The binder covers a largely helical surface on a glycosyl transferase family 3 domain-containing protein from Wenzhouxiangella sp. AB-CW3. Methionine, leucine, valine and phenylalanine side chains make much of this surface hydrophobic, with serines, an aspartate and a lysine offering polar partners. The binder is a 67-residue minibinder that meets the target with two helices and the loop between them. All structures and binding outcomes described here are computed, and none has been measured.

Target sequence, which may be one domain of the protein: MGVLFPRRCPVSASCFRGMRTMFNLLGPLTNPALAPNQVLGVFSVDLVRPMAEVMGKLGSRHVMVVHSRDGLDEISPAAHTLVAELKDGEISEYELDPARFGQIAESLKDLAVADAAASLAIIESVLGGQSGPGHAMIALNAGAAIHVSGRADSLAEGIARASEILYQGRALERLRRYAERSQNL

Starting binder sequence: QTVEEVMALHFDRMTKISLNALKMLSDARDKNGPITQEDLQKAMAKFQADGGEEMAEFQKKMAKAMQ

Computed backbone of the complex, before any changes:
């Protein structure tokens, strides 16, 4: 549904999620040096650079702030994604082309789901090793999380490792572990 | 107002509300050094208040546009 009507994306949910994530990371911590490394999706291209700047001022060491040109607040396999990457006080801005990582999809239509059961089936299929648009979507985003956690020296290495873990069919525990460690470093 | 116009306005307003909250944190950091819990609470409260008002207006306008 959302992919078929890109101008009707769930803007309110996306913008609240992005800002809620930032506040949740900072609310219990008054020490900016403990702010976690992460990938942050934003609902508007206008928020990409400003969000990275604020995260840097608040002490984050490695953050990727992302918005896809097809309107997602995630890294997209179907379009380029705008990135502001903060690392150790320095921000670089670039477009991420998913084809350069071999993680492409012609369309996200097959990922547009009617209910929670269909969503779970897609996720379980991908975590079980199924190839396709779902694999590409998860590999790009999990790979970015692996990279910002410091477990991979480059985005390309992080994405390759995420894809390999997914194809092994036992991915959930391994990817959750990496994501949890990135928030605690 | 059409559905498309209501959506576009909502998108624009939520962007500005979000940018304002980010500016509040940036300004507090630039002015006072380390961000305090009070600074975070002020920015969060402002975002939630402005966002809540915009959500209420968006829902009313969308209901009218869909009639």
């Amino acid at each position: 549904m959302g992919v078929l009507f890109p101008r009707r994306c769930p803007v309110s949910a996306s913008c609240f999620r992005g800002m809620r994530t930032m506040f949740n990371l900072l609310g219990p911590l008054t020490n900016p040096a403990l702010a976690p490394n992460q990938v942050l999706g934003v609902f508007s291209v206008d928020l990409v650079r400003p969000m990275a700047e604020v995260m840097g001022k608040l002490g984050s060491r490695h953050v990727m702030v992302v918005h896809s040109r097809d309107g997602l607040d995630e890294i997209s396999p179907a379009a380029h994604t705008l990135v502001a990457e903060l690392k150790d006080g320095e921000i670089s801005e670039y477009e991420l082309d998913p084809a350069r990582f071999g993680q492409i999809a012609e369309s996200l239509k097959d990922l547009a789901v009617a209910d929670a059961a269909a969503s779970l089936a897609i996720i379980e299929s991908v975590l079980g090793g199924q190839s396709g648009p779902g694999h590409a979507m998860i590999a790009l985003n999990a790979g970015a999380a692996i990279h910002v956690s410091g477990r991979a020296d480059s985005l390309a290495e992080g994405i390759a490792r995420a894809s390999e873990i997914l194809y092994q069919g036992r991915a959930l525990e391994r990817l959750r572990r990496y994501a949890e460690r990135s928030q605690n470093l | 107002q059409t559905v498309e116009e209501v959506m576009a306005l909502h998108f624009d307003r939520m962007t500005k509300i979000s940018l304002n909250a980010l500016k509040m944190l940036s300004d507090a950091r630039d002015k006072n050094g380390p961000i305090t819990q009070e600074d975070l609470q002020k920015a969060m409260a402002k975002f939630q208040a402005d966002g809540g008002e915009e959500m209420a207006e968006f829902q009313k306008k969308m209901a009218k546009a869909m009639q």

Each round makes substitutions in the working design, the best one so far, and is compared with it.

## Round 1: Asp30 and Leu40

Changing Asp30 to Gln and Leu40 to Ile gives a predicted loss in binding relative to the working design. Asp30, on helix 1, forms a salt bridge with target Lys57, while Leu40, on helix 2, rests against target Leu26. The variant cannot be placed reliably on the target. Losing the negative charge is a plausible cause, though the two substitutions are not separated.

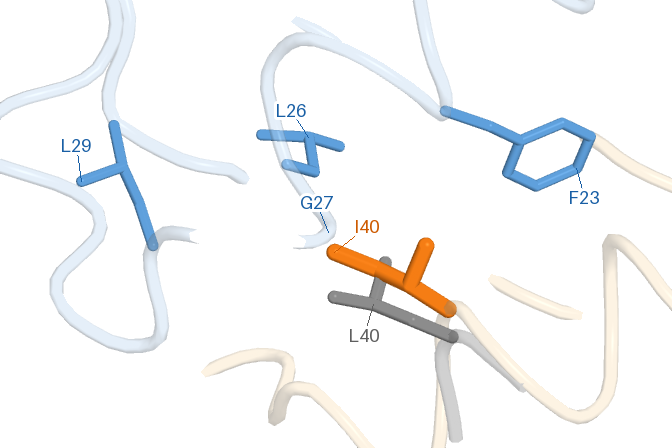
Leu40 to Ile is overlaid on the earlier pose, with the old side chain gray, the new one orange, and target Phe23, Leu26, Gly27 and Leu29 blue. Dashes in these pictures mark polar contacts in a single prediction; the text goes by what most predictions agree on, which may be fewer bonds.

## Round 2: Leu22 and Leu25

Leu22 to Pro with Leu25 to Tyr pushes predicted binding downward. On helix 1, Leu22 sits among target Met19, Met22, Pro50, Met51 and Val54, and binder Leu25 also touches that valine. The variant's placement is uncertain. Proline probably disturbs the helix as well as removing hydrophobic contact, but the larger tyrosine may contribute.

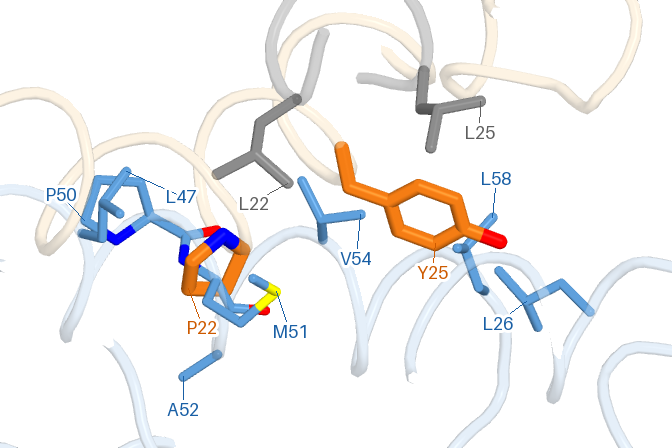
Leu22 to Pro and Leu25 to Tyr are overlaid on the earlier pose near target Leu26, Pro50, Met51 and Val54.

## Round 3: Ser26

Ser26 to Leu is predicted to make a worse binder. The serine, on helix 1, hydrogen-bonds to target Lys57. No dependable structure emerges for the variant complex, but a leucine side chain cannot accept that bond, which may account for the loss.

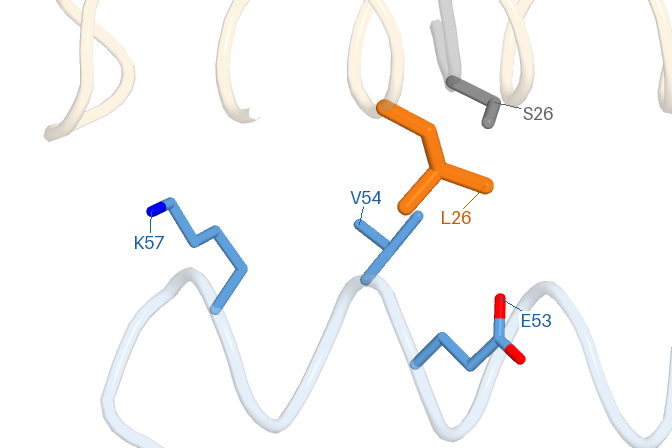
Ser26 to Leu is shown with target Glu53, Val54 and Lys57.

## Round 4: Leu22 and Ala43

For modelled binding, Leu22 to Tyr with Ala43 to Tyr is harmful. Leu22 occupies the hydrophobic patch around target Met51 and Val54, and Ala43, on helix 2, lies against target Phe23. Either site may lack room for an aromatic ring, although the variant's position is too uncertain to confirm crowding.

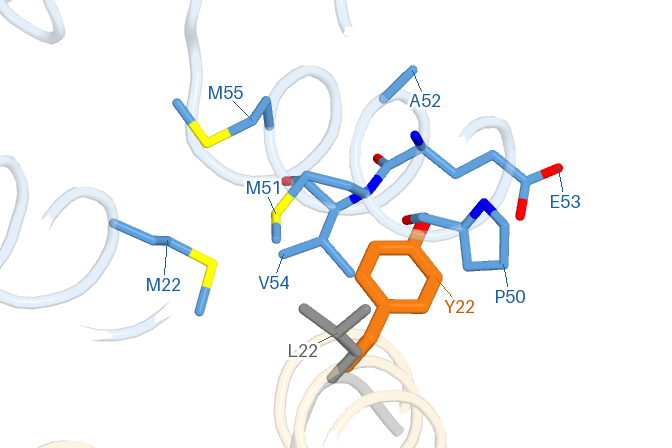
Leu22 to Tyr is overlaid on the earlier pose near target Met22, Pro50, Met51 and Val54.

## Round 5: Leu19

The Leu19 to Val variant shows a loss in computed binding against the working design. Leu19 reaches from helix 1 to target Leu47 and Pro50, while the valine's contacts cannot be established. Valine is shorter and less favorable in a helix, so hydrophobicity alone appears insufficient here.

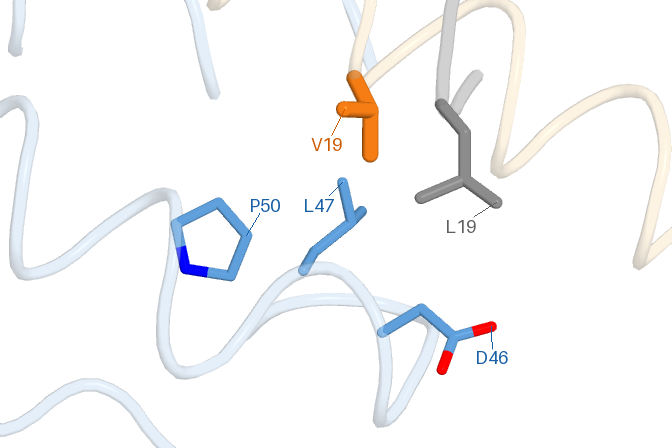
Leu19 to Val is shown with target Asp46, Leu47 and Pro50.

## Round 6: Ala21 and Ile35

Ala21 to Lys with Ile35 to His lowers expected binding. Ala21, on helix 1, only grazes target Met19, and Ile35, in the loop, leans on target Leu58. The variant has no well-defined placement. Both substitutions bring polar groups toward hydrophobic residues, and either could be responsible.

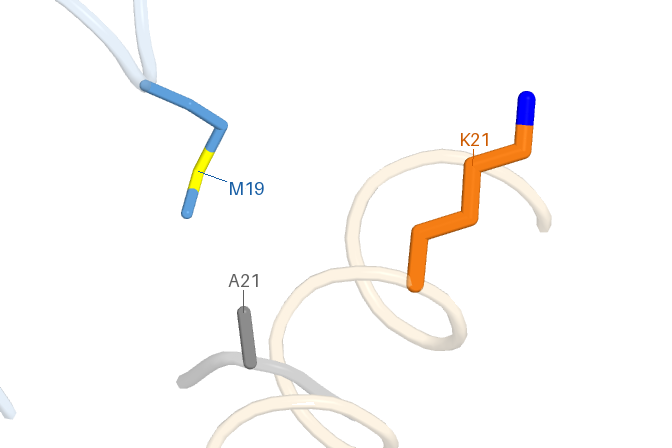
Ala21 to Lys is overlaid on the earlier pose beside target Met19.

## Round 7: Met7 and Asp30

Met7 to Ile with Asp30 to Tyr yields what is predicted to be a poorer binder. Met7, on helix 1, has no consistent target partner, whereas Asp30 pairs with target Lys57. The new contacts are uncertain. As in round 1, removing the salt bridge is a reasonable explanation, but a second substitution again prevents a firm assignment.

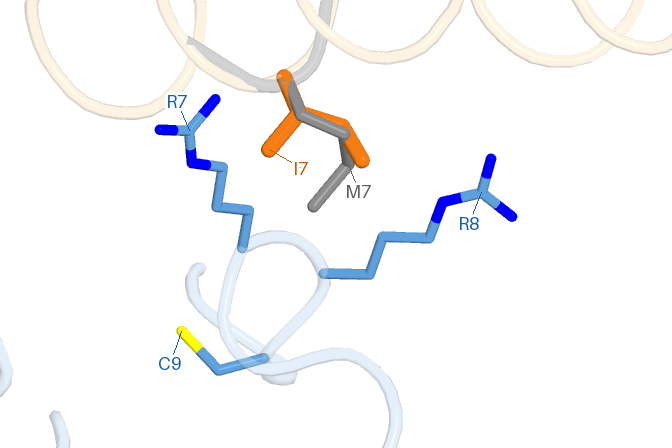
Met7 to Ile is overlaid on the earlier pose near target Arg7, Arg8 and Cys9.

## Round 8: Leu25

Leu25 to His is detrimental to predicted binding. This helix 1 leucine contacts target Val54, and the variant cannot be positioned with confidence. A polar imidazole is probably a poor match for the valine's methyl groups. The starting sequence remains the working design.

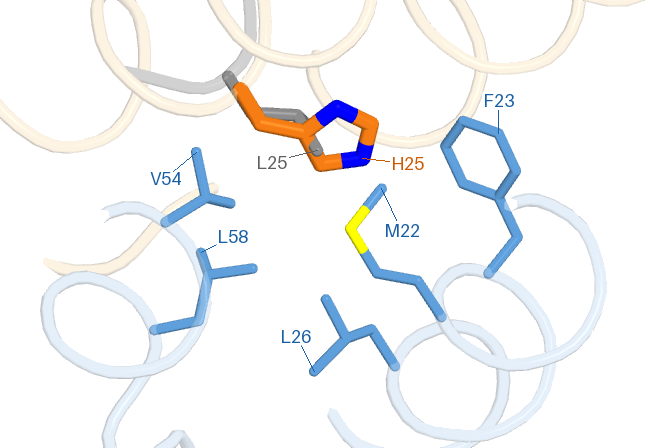
Leu25 to His is overlaid on the earlier pose near target Met22, Leu26, Val54 and Leu58.

## Round 9: Phe11 and Lys31

Changing Phe11 to His and Lys31 to Gln gives a large predicted gain in binding, and both substitutions enter the working design. Phe11, on helix 1, lies against target loop residues Phe43 and Ser44. His11 keeps those contacts and adds a hydrogen bond to the backbone of target Phe43, and the binder shifts on the surface.

Neither residue at binder position 31 contacts the target consistently. The histidine, a flat ring that can also hydrogen-bond, is therefore the likelier source of the gain, although it is not tested alone.

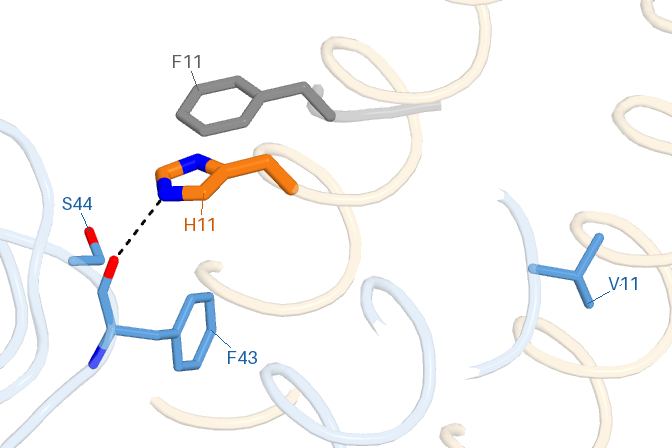
Phe11 to His is shown with target Val11, Phe43 and Ser44.

## Round 10: Ser18 and Leu22

Ser18 to Gly with Leu22 to Glu drives computed binding sharply downward. In the working design, Ser18 touches target Leu47, and Leu22 covers target Pro50, Met51 and Val54. The variant finds no reliable position. Glutamate would put a charge on a hydrophobic patch, while glycine may loosen helix 1.

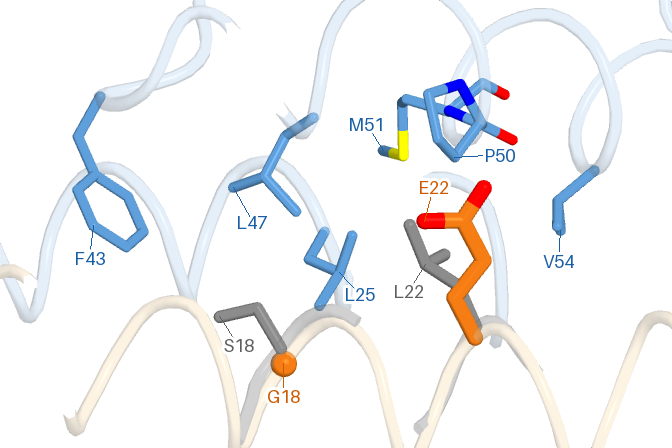
Ser18 to Gly and Leu22 to Glu are overlaid on the earlier pose near target Leu47, Pro50, Met51 and Val54.

## Round 11: Thr15

Thr15 to Lys is expected to make a weaker binder. Thr15, on helix 1, contacts target Phe43, Ser44 and Asp46 and hydrogen-bonds to the serine. Lysine keeps these neighbors but trades the hydrogen bond for a salt bridge with target Asp46, and binder His11 loses contact with target Ser44. The new charge pair apparently does not repay the disrupted fit at this loop.

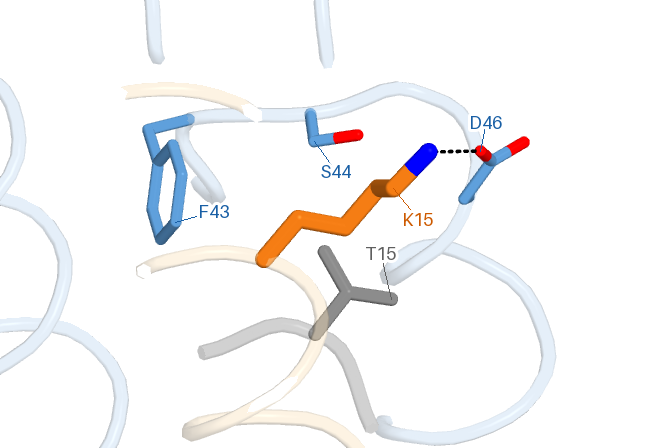
Thr15 to Lys is shown with target Phe43, Ser44 and Asp46.

## Round 12: Ser26 and Phe47

For predicted binding, Ser26 to Glu with Phe47 to Tyr is very harmful. Ser26 hydrogen-bonds to target Lys57, and Phe47, on helix 2, rests on target Met22. The variant's contacts are unresolved. Glutamate could in principle pair with the lysine but may be too long, and the tyrosine hydroxyl may be poorly accommodated on a nonpolar surface.

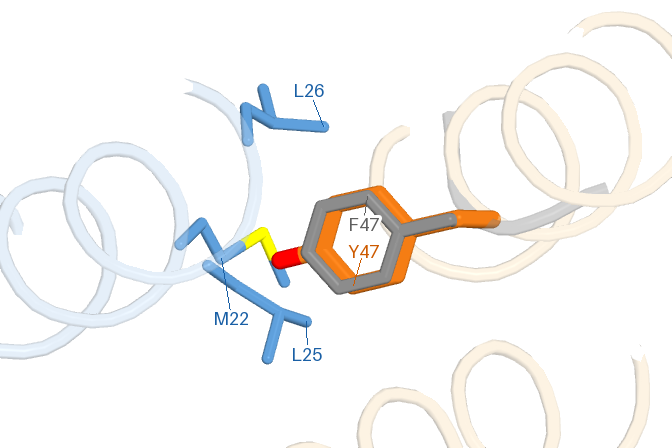
Phe47 to Tyr is overlaid on the earlier pose near target Met22, Leu25 and Leu26.

## Round 13: Met14 and Leu40

The variant with Met14 to Gln and Leu40 to Asn is about level with the working design in modelled binding and is not carried forward. Met14, on helix 1, touches target Phe43, and Gln14 also reaches target Cys15 and Met19. Leu40 contacts target Leu29, whereas Asn40 lies against target Leu26 and hydrogen-bonds to its backbone. Binder Leu25 gains contact with target Leu25 and Leu26. These additions may simply offset the loss of hydrophobic side chains.

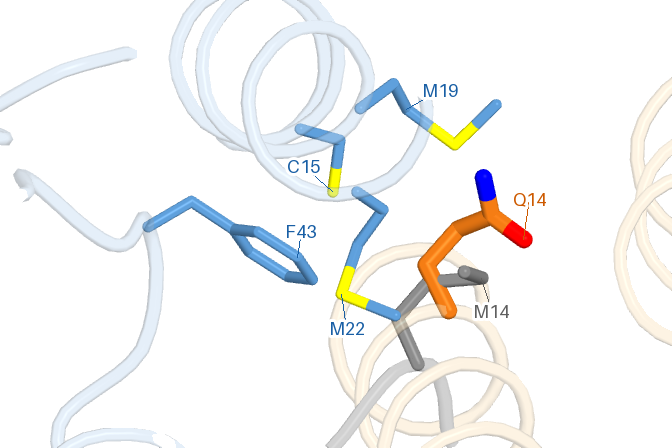
Met14 to Gln is shown with target Cys15, Met19, Met22 and Phe43.

## Round 14: Met7 and Glu38

Met7 to Gln with Glu38 to Lys pushes predicted binding upward, and both substitutions are kept. Position 7 only brushes target Pro10 before and after, and position 38, on helix 2, has no persistent target contact in either form. The contacts do not explain the gain.

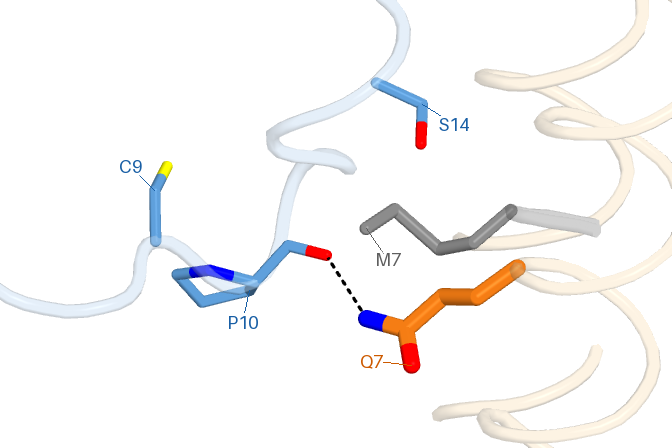
Met7 to Gln is shown with target Cys9, Pro10 and Ser14.

## Round 15: Thr15 and Leu19

Thr15 to Leu with Leu19 to Ile is predicted to make a much worse binder. Thr15 touches target Asp46 and hydrogen-bonds to target Ser44, while Leu15 contacts target Phe43, Asp46 and Leu47 without that bond. Ile19 retains the leucine's partners, target Leu47 and Pro50.

The binder also shifts. Its His11 loses both the backbone bond to target Phe43 and contact with target Ser44, and its Phe47 leaves target Met19. Together with round 11, this suggests that threonine helps hold the histidine in place, although isoleucine may share the blame.

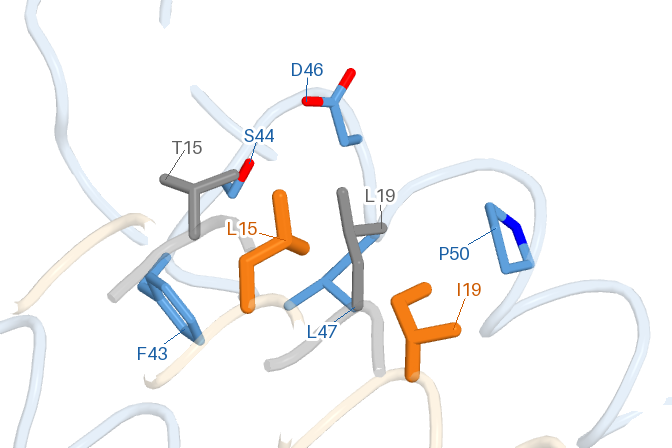
Thr15 to Leu and Leu19 to Ile are shown with target Phe43, Ser44, Asp46, Leu47 and Pro50.

## Round 16: Arg29

Arg29 to Tyr is beneficial for computed binding and joins the working design. Both side chains extend from helix 1 to lie against target Lys57. Tyrosine plausibly removes repulsion between positive charges while offering a flat face to the lysine's aliphatic chain. The gain comes despite binder Phe58 losing contact with target Ser12.

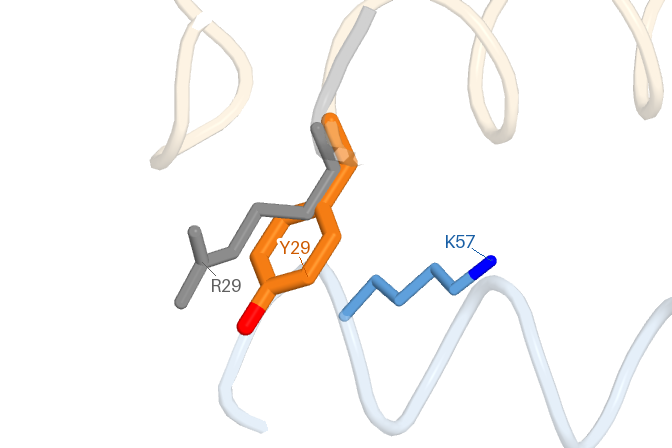
Arg29 to Tyr is shown with target Lys57.

## Round 17: Phe58

Changing Phe58 to Ala leaves predicted binding roughly at parity, and the working design keeps phenylalanine. The ring, on helix 2, touches target Val11, whereas alanine makes no lasting contact. This interaction therefore seems to contribute little.

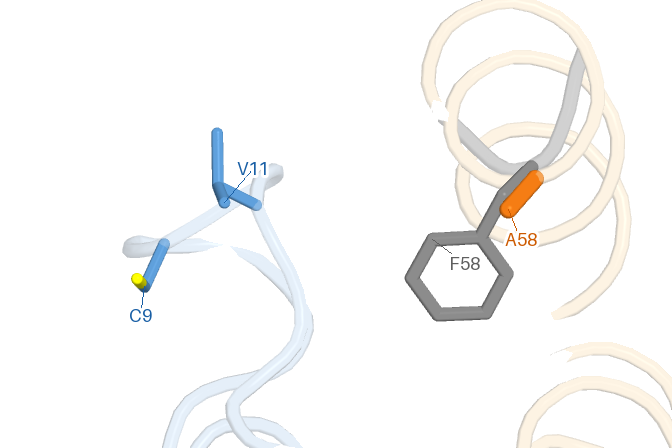
Phe58 to Ala is shown with target Cys9 and Val11.

## Round 18: Leu19 and Leu22

Leu19 to Tyr with Leu22 to Ala sends expected binding steeply downward. Tyr19 keeps the contact with target Pro50 but loses target Leu47. Ala22 loses target Pro50 and only skims target Met51 and Val54. Poorer coverage of this hydrophobic patch is the likely cause, with each substitution's share unknown.

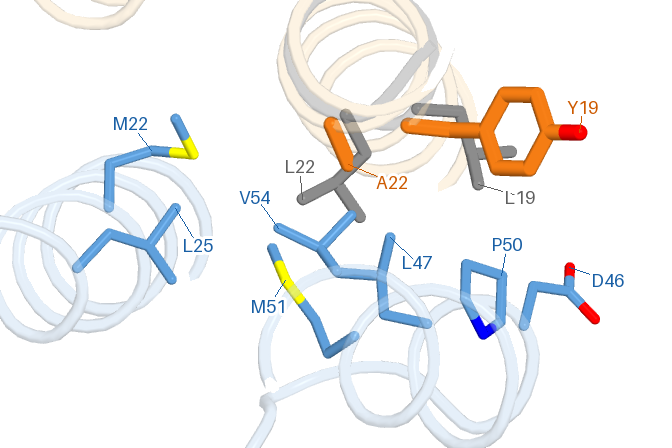
Leu19 to Tyr and Leu22 to Ala are shown with target Leu47, Pro50, Met51 and Val54.

## The resulting design and the target's preferences

The best design overall comes from round 16 and is predicted to bind far better than the start, with a confidently modelled interface. It carries Met7 to Gln, Phe11 to His, Arg29 to Tyr, Lys31 to Gln and Glu38 to Lys.

Final binder sequence: QTVEEVQALHHDRMTKISLNALKMLSDAYDQNGPITQKDLQKAMAKFQADGGEEMAEFQKKMAKAMQ

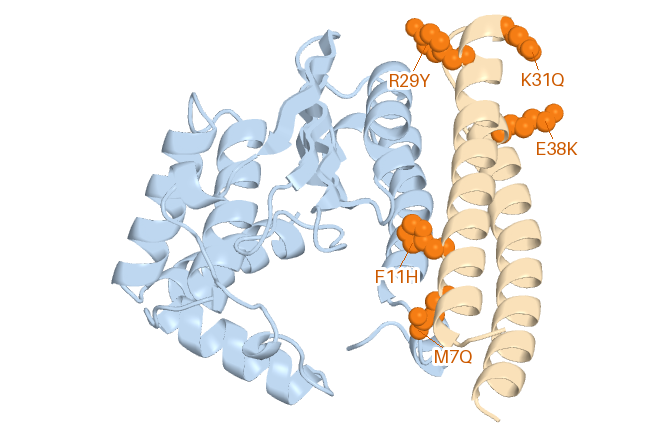
The whole final complex shows the target in pale blue and the binder in pale orange, with side chains that differ from the start as orange spheres.

The predictions favor a binder whose helix 1 has a hydrophobic center flanked by specific polar contacts. At the center, leucines at positions 19, 22 and 25 cover target Leu47, Pro50, Met51 and Val54. Every variant that replaces one fares worse, so smaller, aromatic or polar side chains and proline are best avoided there, although most are tested only in pairs.

On one flank, target Phe43 and Ser44 favor compact hydrogen-bonding partners, binder His11 and Thr15, and variants with lysine or leucine at position 15 fare worse. On the other, target Lys57 is best matched by a small hydroxyl side chain at binder position 26, tyrosine in preference to arginine at 29, and probably a negative charge at 30.

Binder Ile35, Met44 and Phe47 extend the hydrophobic coverage, though their individual contributions are not isolated. Position 58 tolerates alanine, and positions 14 and 40 tolerate amides introduced together. Above all, the predictions favor preserving the leucine patch and the hydrogen bonds to the target loop, since additional contacts do not by themselves improve modelled binding.